Interviewer: The target is large ribosomal subunit protein bL9, with this sequence: MEIILLEKITKLGDPGDLVNVKSGYARNFLIPTGKAVRANEENKAEYEQRKENLLKAEDERKELALSLAEKLSLLKVSIKVAVSEEETLYGSIGTREIAEVVNSLGVDIEKGSIRLPEGALKELGNHKVDIELHPEVIHEIQVSIEAEE

The starting minibinder is: SLSDRVLNEFDKILIALFKIRQRLEARLEATGSAAEKADIKRQLGELSKIFKRNFREEDRLVAEAKRIDAALNQ

The two are predicted to dock like this:
């Protein structure tokens, strides 16, 4: 399925790029979230008139992401959890839990921005967690998981 | 073309349905009420049926629009 990107998408392209993707990816994500439109003649003509606005909107998204990254750098993210007698977690800490703590500290992020390539965190201590605020702005935070007693 | 216009209209509907789903999912996560959770889950189930019908209707109408477009070019 051929589409025109309206935003920068990681590993796919920049605003205005004509790209071919699986139809399910377009219909279930890119189109309904407003990140792309179908690459038909009507949309190609409309996009050409709006290209400068799309690029400016992308710059604004990146500037907001840089501002959020600066706010994140000021946070001390600590999560207290119950542990077993052997100091292992009673469960695990995923993207939802990390997002909730960061939001409670005053920086509004979505759990979908949080990158946990090895899955939920299962050990006490300091963990380096990447937050993708924008395709070009990936900010590392430290998440401290501490025993509750 | 007619098929392009049909697809653009379906995309508008798809965007609207997605926004409704996002609001329902946010309410489901926020509520502590078991009765409200059950009702929201019921609504999400109905919305999934609407998504499925919408994709079938899109495919059907696009195929018909393409036949009409082809006929008009002859």
């Amino acid at each position: 399925m051929e589409i025109i990107l309206l935003e920068k998408i990681t590993k796919l392209g920049d605003p205005g790029d004509l790209v071919n993707v699986k139809s399910g990816y377009a219909r279930n994500f890119l189109i309904p979230t407003g990140k792309a439109v179908r690459a038909n003649e009507e949309n190609k003509a409309e996009y050409e008139q709006r290209k400068e606005n799309l690029l400016k909107a992308e710059d604004e998204r990146k500037e907001l992401a840089l501002s959020l990254a600066e706010k994140l750098s000021l946070l001390k993210v600590s999560i207290k959890v119950a542990v077993s007698e052997e100091e292992t977690l009673y469960g695990s800490i995923g993207t939802r839990e990390i997002a909730e703590v960061v939001n409670s500290l005053g920086v509004d992020i979505e759990k979908g921005s949080i990158r946990l390539p090895e899955g939920a965190l299962k050990e006490l201590g300091n963990h380096k967690v990447d937050i993708e605020l924008h395709p070009e702005v990936i900010h590392e935070i430290q998440v401290s998981i501490e025993a509750e007693e | 073309s007619l098929s392009d216009r049909v697809l653009n209209e379906f995309d508008k509907i798809l965007i609207a349905l997605f926004k409704i789903r996002q609001r329902l999912e946010a309410r489901l996560e926020a509520t502590g009420s078991a009765a409200e959770k059950a009702d929201i889950k019921r609504q999400l189930g109905e919305l999934s049926k609407i998504f499925k019908r919408n994709f079938r209707e899109e495919d059907r109408l696009v195929a018909e629009a393409k036949r009409i477009d082809a006929a008009l070019n002859q």

Designer: All the structures and binding effects here are computed, and none is measured.

Interviewer: Do the binder mutations R5->Y, D11->L, L14->F and F55->V tend to improve or spoil binding?

Designer: They are predicted to spoil it badly, so the starting binder remains the working design. On its first helix, D11 forms a salt bridge with target R38 and L14 rests against target R27 and P32. On the second, F55 also meets that R27. The variant has no reliable pose, but leucine cannot replace aspartate's charge, which is one plausible cause.

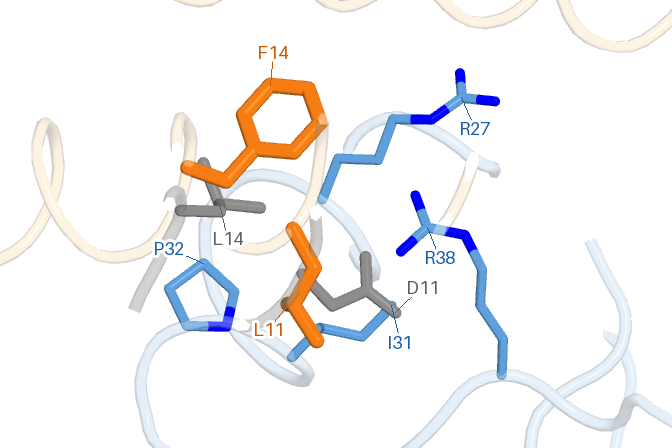
D11->L and L14->F near target R27, I31, P32 and R38, with old side chains gray, new ones orange and target residues blue. The close-ups each come from a single predicted structure, whose polar contacts are dashed; some don't hold up in repeat predictions, and the text doesn't count them.

Interviewer: Is D11->E with E58->M an upgrade or a downgrade?

Designer: A large predicted downgrade, with no dependable placement on the target. Glutamate keeps the charge at position 11 but extends it by one carbon, perhaps too far for target R38. Methionine removes the acid on the second helix that pairs with both target R27 and R38. Either change could be responsible.

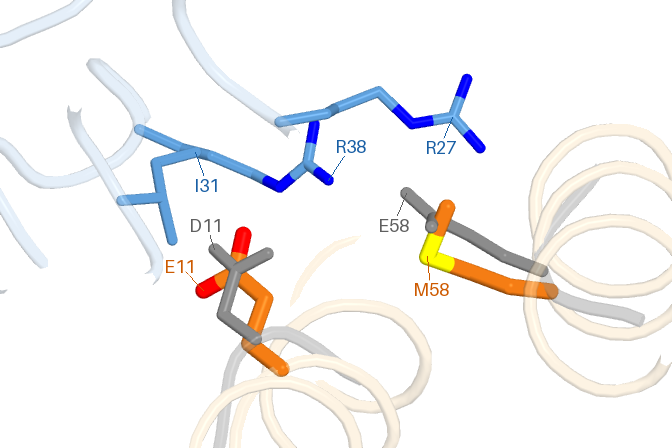
D11->E and E58->M, laid onto the earlier pose, near target R27, I31 and R38.

Interviewer: Rate L7->A with E58->L as positive, negative or null for affinity.

Designer: Null, most likely, by the prediction, so the working design stays. Alanine still touches target R38, as L7 does, while L58 gives up both salt bridges and only grazes the arginines. Binder D4 gains a hydrogen bond to the backbone of target E42, and binder N8 loses its bond to that residue. The acid at 58 appears dispensable, at least in this pairing.

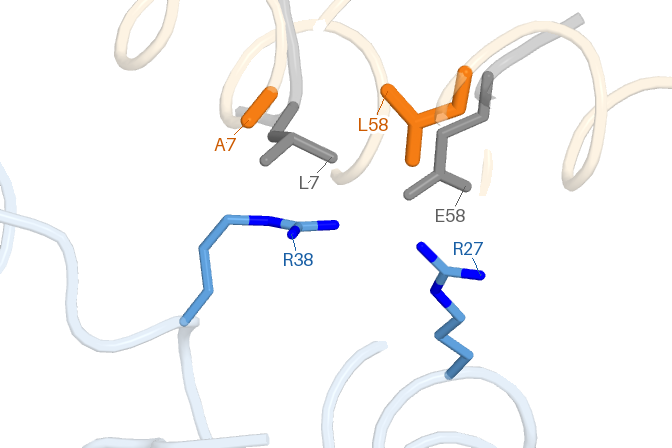
E58->L and L7->A beside target R27 and R38.

Interviewer: Rate L7->M, L14->A, F55->L and D59->E: helps, hurts or neutral?

Designer: The set is expected to hurt, and its pose is uncertain. Alanine removes most of the side chain lying against target R27 and P32. Binder D59 forms a salt bridge with the same arginine, and a longer acid may fit less well. With positions 7 and 55 changing too, the causes can't be separated.

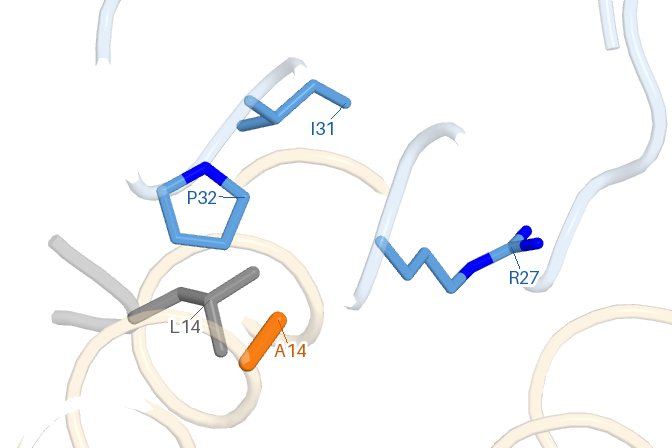
L14->A near target R27, I31 and P32.

Interviewer: Do D11->N, E29->N, F55->Y and E58->V improve binding or spoil it?

Designer: They spoil it severely in the model, leaving no trustworthy arrangement. Binder E29 only brushes target R96 and K111, but D11 and E58 supply both salt bridges to target R38. Asparagine has aspartate's shape without its charge, and valine is nonpolar, so that arginine probably goes unpartnered. Tyrosine also adds a hydroxyl to the ring that meets target R27.

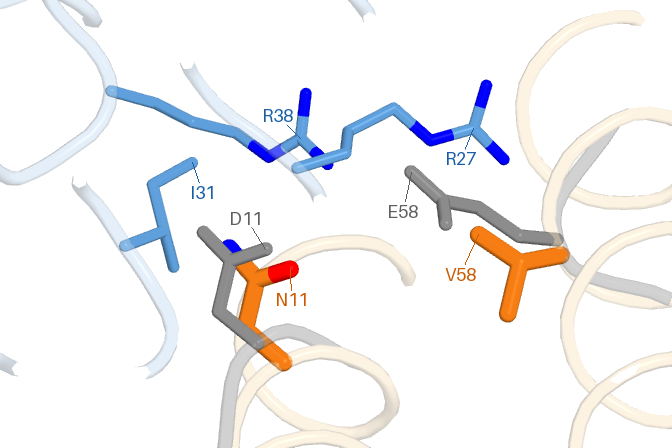
D11->N and E58->V, overlaid on the earlier pose, with target R27, I31 and R38.

Interviewer: Is F51->W with F55->L an upgrade or a downgrade?

Designer: A large predicted upgrade, and it becomes the working design. F51, on the binder's second helix, has no lasting contact with the target. Tryptophan reaches target N28 and P32 and hydrogen-bonds to N28. Its broad ring suits a proline surface, and it has an NH donor that phenylalanine lacks. L55 keeps the contact with target R27, while binder D11 loses some packing on target R38 but retains the salt bridge. The new contacts point toward tryptophan, although the two mutations arrive together.

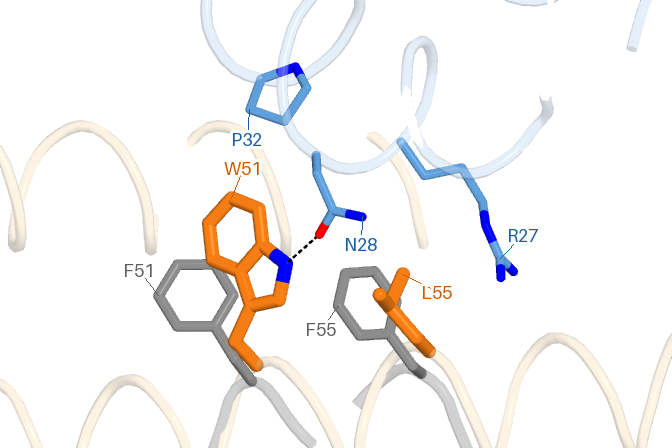
F55->L and F51->W beside target R27, N28 and P32.

Interviewer: Are N8->Q, D11->V, F18->M and D59->N positive, negative or null for affinity?

Designer: Strongly negative, the prediction says, and the binder finds no convincing position. Neutralizing D11 and D59 takes one acidic partner each from target R38 and R27, a likely cost. The variant also lengthens N8, which hydrogen-bonds to target N40, and removes the F18 ring from target P32 and T33.

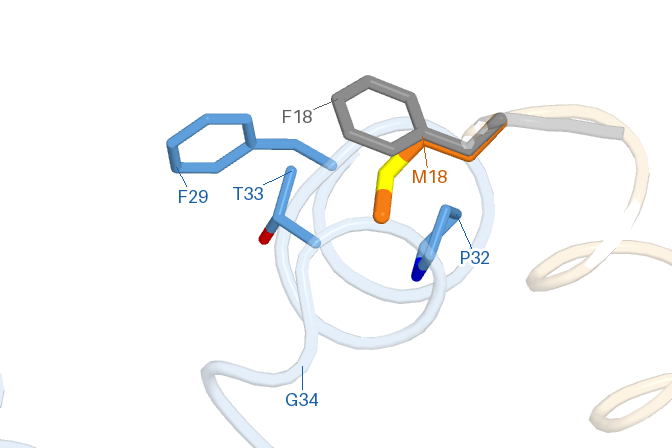
F18->M, placed on the earlier pose, near target F29, P32, T33 and G34.

Interviewer: Does L14->M with D59->Y help, hurt or do neither?

Designer: It hurts a great deal in the calculation. L14 lies against target R27, whereas methionine only skims target P32. Tyrosine loses the salt bridge to R27 and finds no steady substitute, and binder L55 comes away from that arginine too. Binder D11 regains packing on target R38, but that apparently cannot offset three losses around R27.

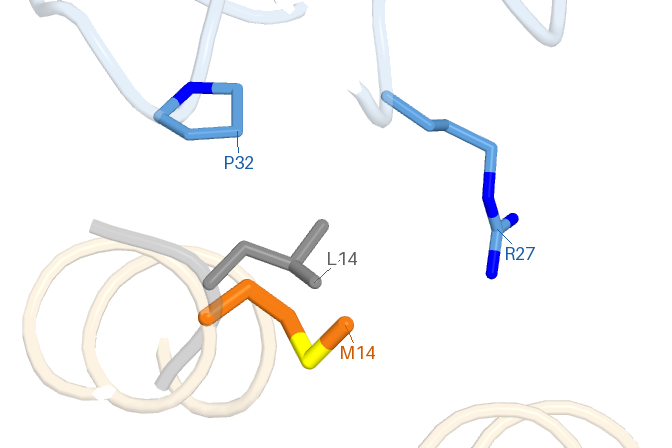
L14->M near target R27 and P32.

Interviewer: Do E9->Q, F18->H, R21->K and L61->F tend to improve or spoil binding?

Designer: They are predicted to improve it, and all four enter the working design. Histidine keeps a flat ring against target P32 and T33, and its polarity may suit the threonine. Lysine loses R21's faint touch on target N28, while binder positions 9 and 61 have no consistent target contact before or after. These contacts don't explain the gain.

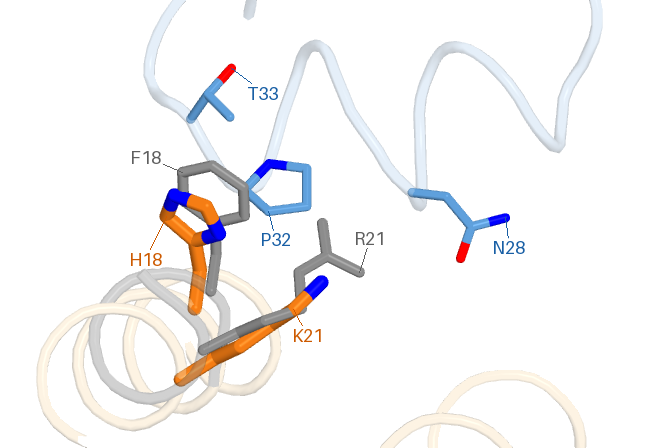
F18->H and R21->K near target N28, P32 and T33.

Interviewer: Upgrade or downgrade: L7->I, N8->S, L55->I and E58->D?

Designer: A predicted downgrade. N8 now hydrogen-bonds to target N40 and N43, and the shorter serine reaches neither. Isoleucine at 55 still meets target R27 but lacks L55's backbone hydrogen bond to it. Binder L14 also leaves target P32, and binder W51 loses packing on target N28. D58 keeps both salt bridges, and binder D4 and I7 add contacts with target N40, but seemingly not enough to compensate.

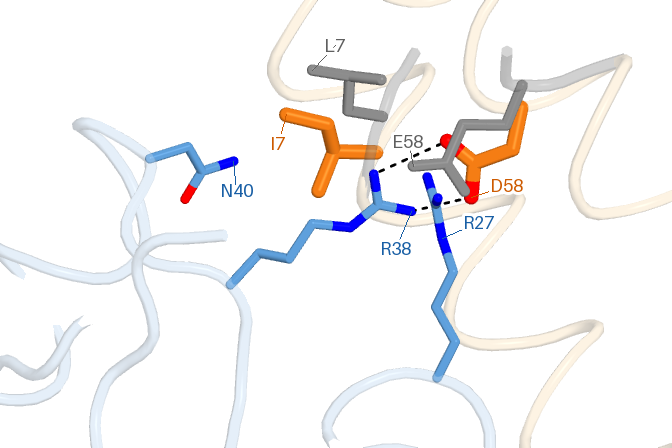
E58->D and L7->I with target R27, R38 and N40.

Interviewer: Rate I15->A with L55->V as positive, negative or null.

Designer: Sharply negative for predicted affinity. I15, on the first helix, covers target P32, which alanine hardly reaches, and neighboring binder L14 loses the proline as well. Valine stays against target R27 without the backbone hydrogen bond. Both side chains shrink, so I suspect the nonpolar center of the interface is left underfilled.

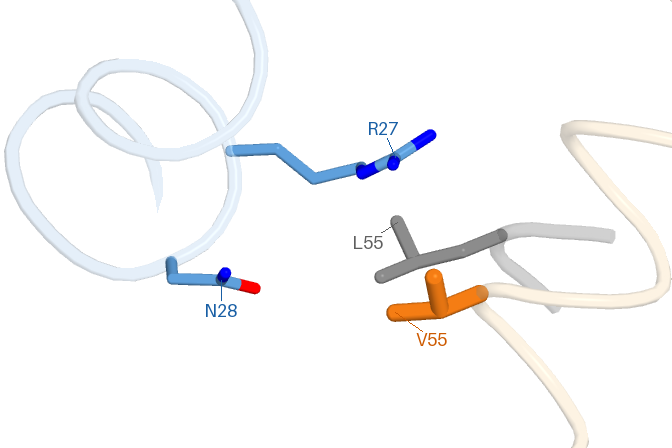
L55->V beside target R27 and N28.

Interviewer: Rate L7->Q with E58->T: helps, hurts or neutral?

Designer: Hurts, according to the model. Glutamine holds on to target R38 and adds a hydrogen bond to target N40, while binder D4 gains one to the backbone of target E41. But the short, uncharged threonine loses both salt bridges, and binder L14 slips off target R27. Since leucine at 58 is tolerated in an earlier variant, lost charge may be only part of the explanation.

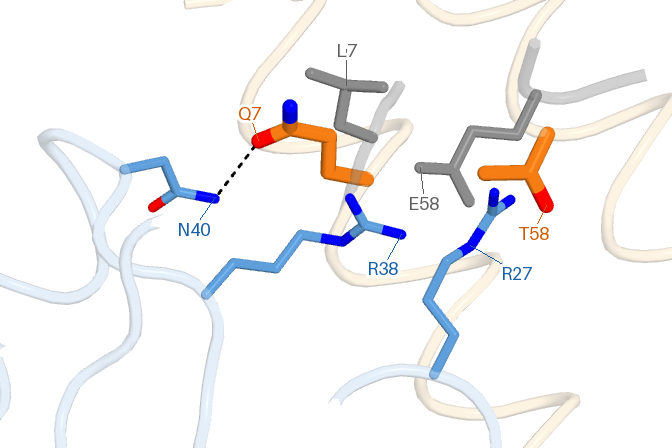
E58->T and L7->Q near target R27, R38 and N40.

Interviewer: Does W51->M with E58->Q improve binding or spoil it?

Designer: It is expected to spoil it. Methionine has neither the ring nor the hydrogen-bond donor, and tryptophan's contacts with target N28 and P32 disappear. Glutamine keeps just a hydrogen bond to target R38 in place of two salt bridges. Binder L14 also loses target R27 and P32. This fits a useful role for tryptophan without isolating it.

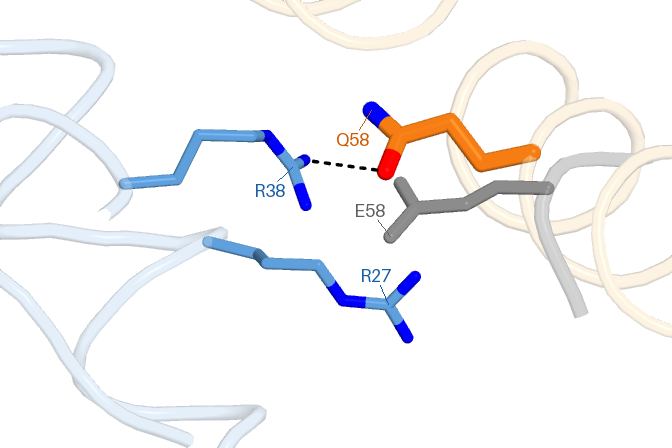
E58->Q beside target R27 and R38.

Interviewer: Are D4->A, L7->K, L55->Y and D59->E an upgrade or a downgrade?

Designer: A steep predicted downgrade, with no credible docking. Lysine puts a positive charge where L7 meets target R38, which could repel it. Alanine shortens the side chain touching target N40, and a bulkier residue at 55 and a longer acid at 59 may both disturb the fit around target R27.

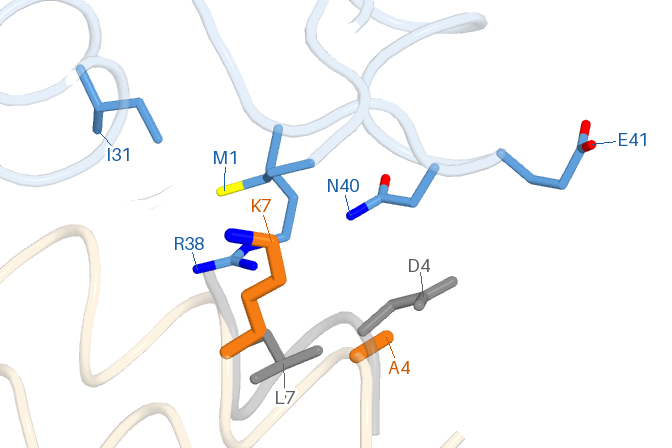
D4->A and L7->K, superposed on the earlier pose, with target M1, I31, R38, N40 and E41.

Interviewer: Is E58->W with D59->Q positive, negative or null for affinity?

Designer: Very negative in the prediction, and the binding geometry is unresolved. These adjacent acids provide both of the binder's salt bridges to target R27, and E58 also serves target R38. Removing both probably leaves R27 without a countercharge, and tryptophan's bulk may add to the cost.

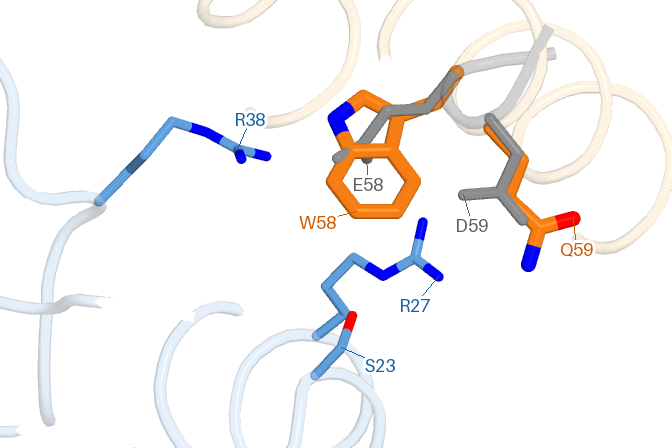
E58->W and D59->Q, set on the earlier pose, near target S23, R27 and R38.

Interviewer: Does L7->W with D11->S help, hurt or do neither?

Designer: It is modelled to hurt greatly. Tryptophan extends the contact at 7 from target R38 to target M1 and I31. Serine, though, loses the salt bridge to R38 and scarcely reaches I31. Binder N8, L14 and W51 also lose contacts with target N43, P32 and N28, respectively. The extra bulk may shift the binder just as it loses a charged anchor.

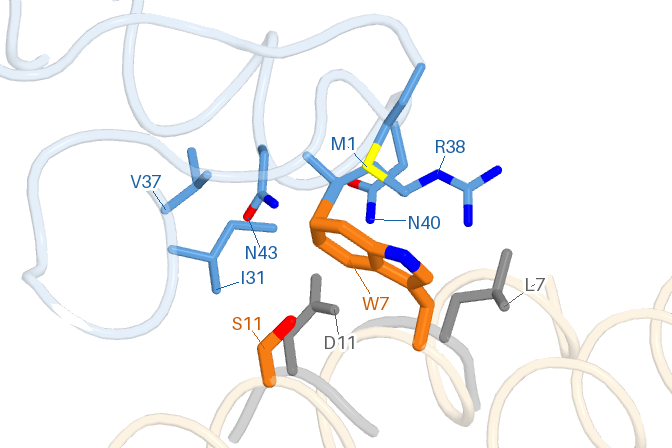
L7->W and D11->S among target M1, I31, V37, R38, N40 and N43.

Interviewer: Do R5->E, L14->S, H18->D and L55->F tend to improve or spoil binding?

Designer: They tend to spoil it, by the computation. E5 puts a negative charge near target E42, which should repel it. Serine keeps target P32 but loses target R27, aspartate loses target T33, and binder E58 drops its salt bridge to R27. F55 preserves leucine's contacts and adds target N28, so the contacts cast more suspicion on the other three mutations.

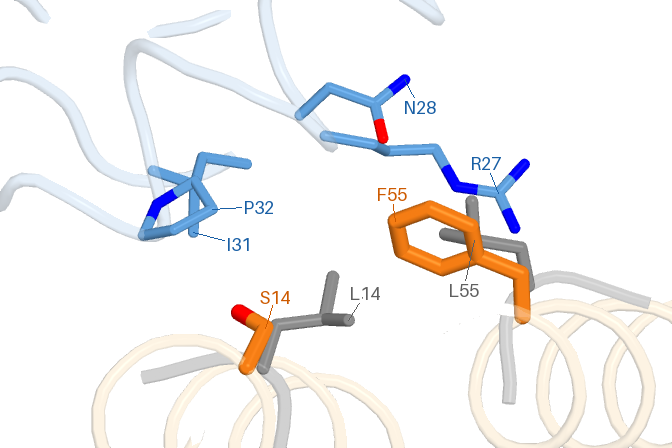
L55->F and L14->S near target R27, N28, I31 and P32.

Interviewer: Is N8->F with L14->I an upgrade or a downgrade?

Designer: A predicted downgrade. Phenylalanine cannot make asparagine's hydrogen bonds to target N40 and N43, and it finds no stable packing instead. Isoleucine, branching closer to the backbone than leucine, retains target P32 but misses target R27. Binder I15 also moves from P32 to target I31.

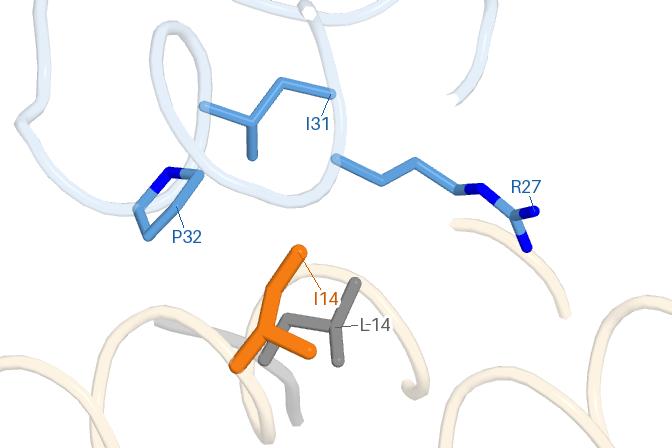
L14->I beside target R27, I31 and P32.

Interviewer: Which design comes out best overall?

Designer: The working design carrying F51->W and F55->L, plus E9->Q, F18->H, R21->K and L61->F. It is predicted to bind far better than the start, with a confidently modelled interface. Its sequence is: SLSDRVLNQFDKILIALHKIKQRLEARLEATGSAAEKADIKRQLGELSKIWKRNLREEDRFVAEAKRIDAALNQ

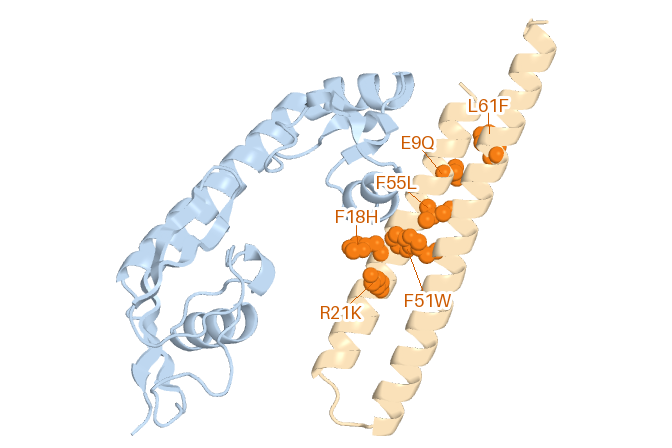
The whole final complex, with the target pale blue, the binder pale orange and side chains that differ from the start as orange spheres.

Interviewer: What does this target want from a binder?

Designer: The predictions favor acids facing its two arginines, beside close packing on its proline. Binder D11 pairs with target R38 and binder D59 with target R27. Every variant replacing either is predicted to bind less well, even with glutamate, though each carries other mutations too. Binder E58 bridges both arginines but seems more negotiable.

For packing, they favor binder L14 across target R27 and P32, I15 on that proline, and a ring such as H18 against target P32 and T33. The best design adds W51, which covers the proline and hydrogen-bonds to target N28, together with L55 against target R27. At the edge, binder N8 supplies an amide for target N40 and N43, while binder position 7 can be leucine or, in one pairing, alanine.

They argue against stripping the acids from either arginine, shrinking or reshaping the central nonpolar side chains, and placing like charges beside target R38 or E42.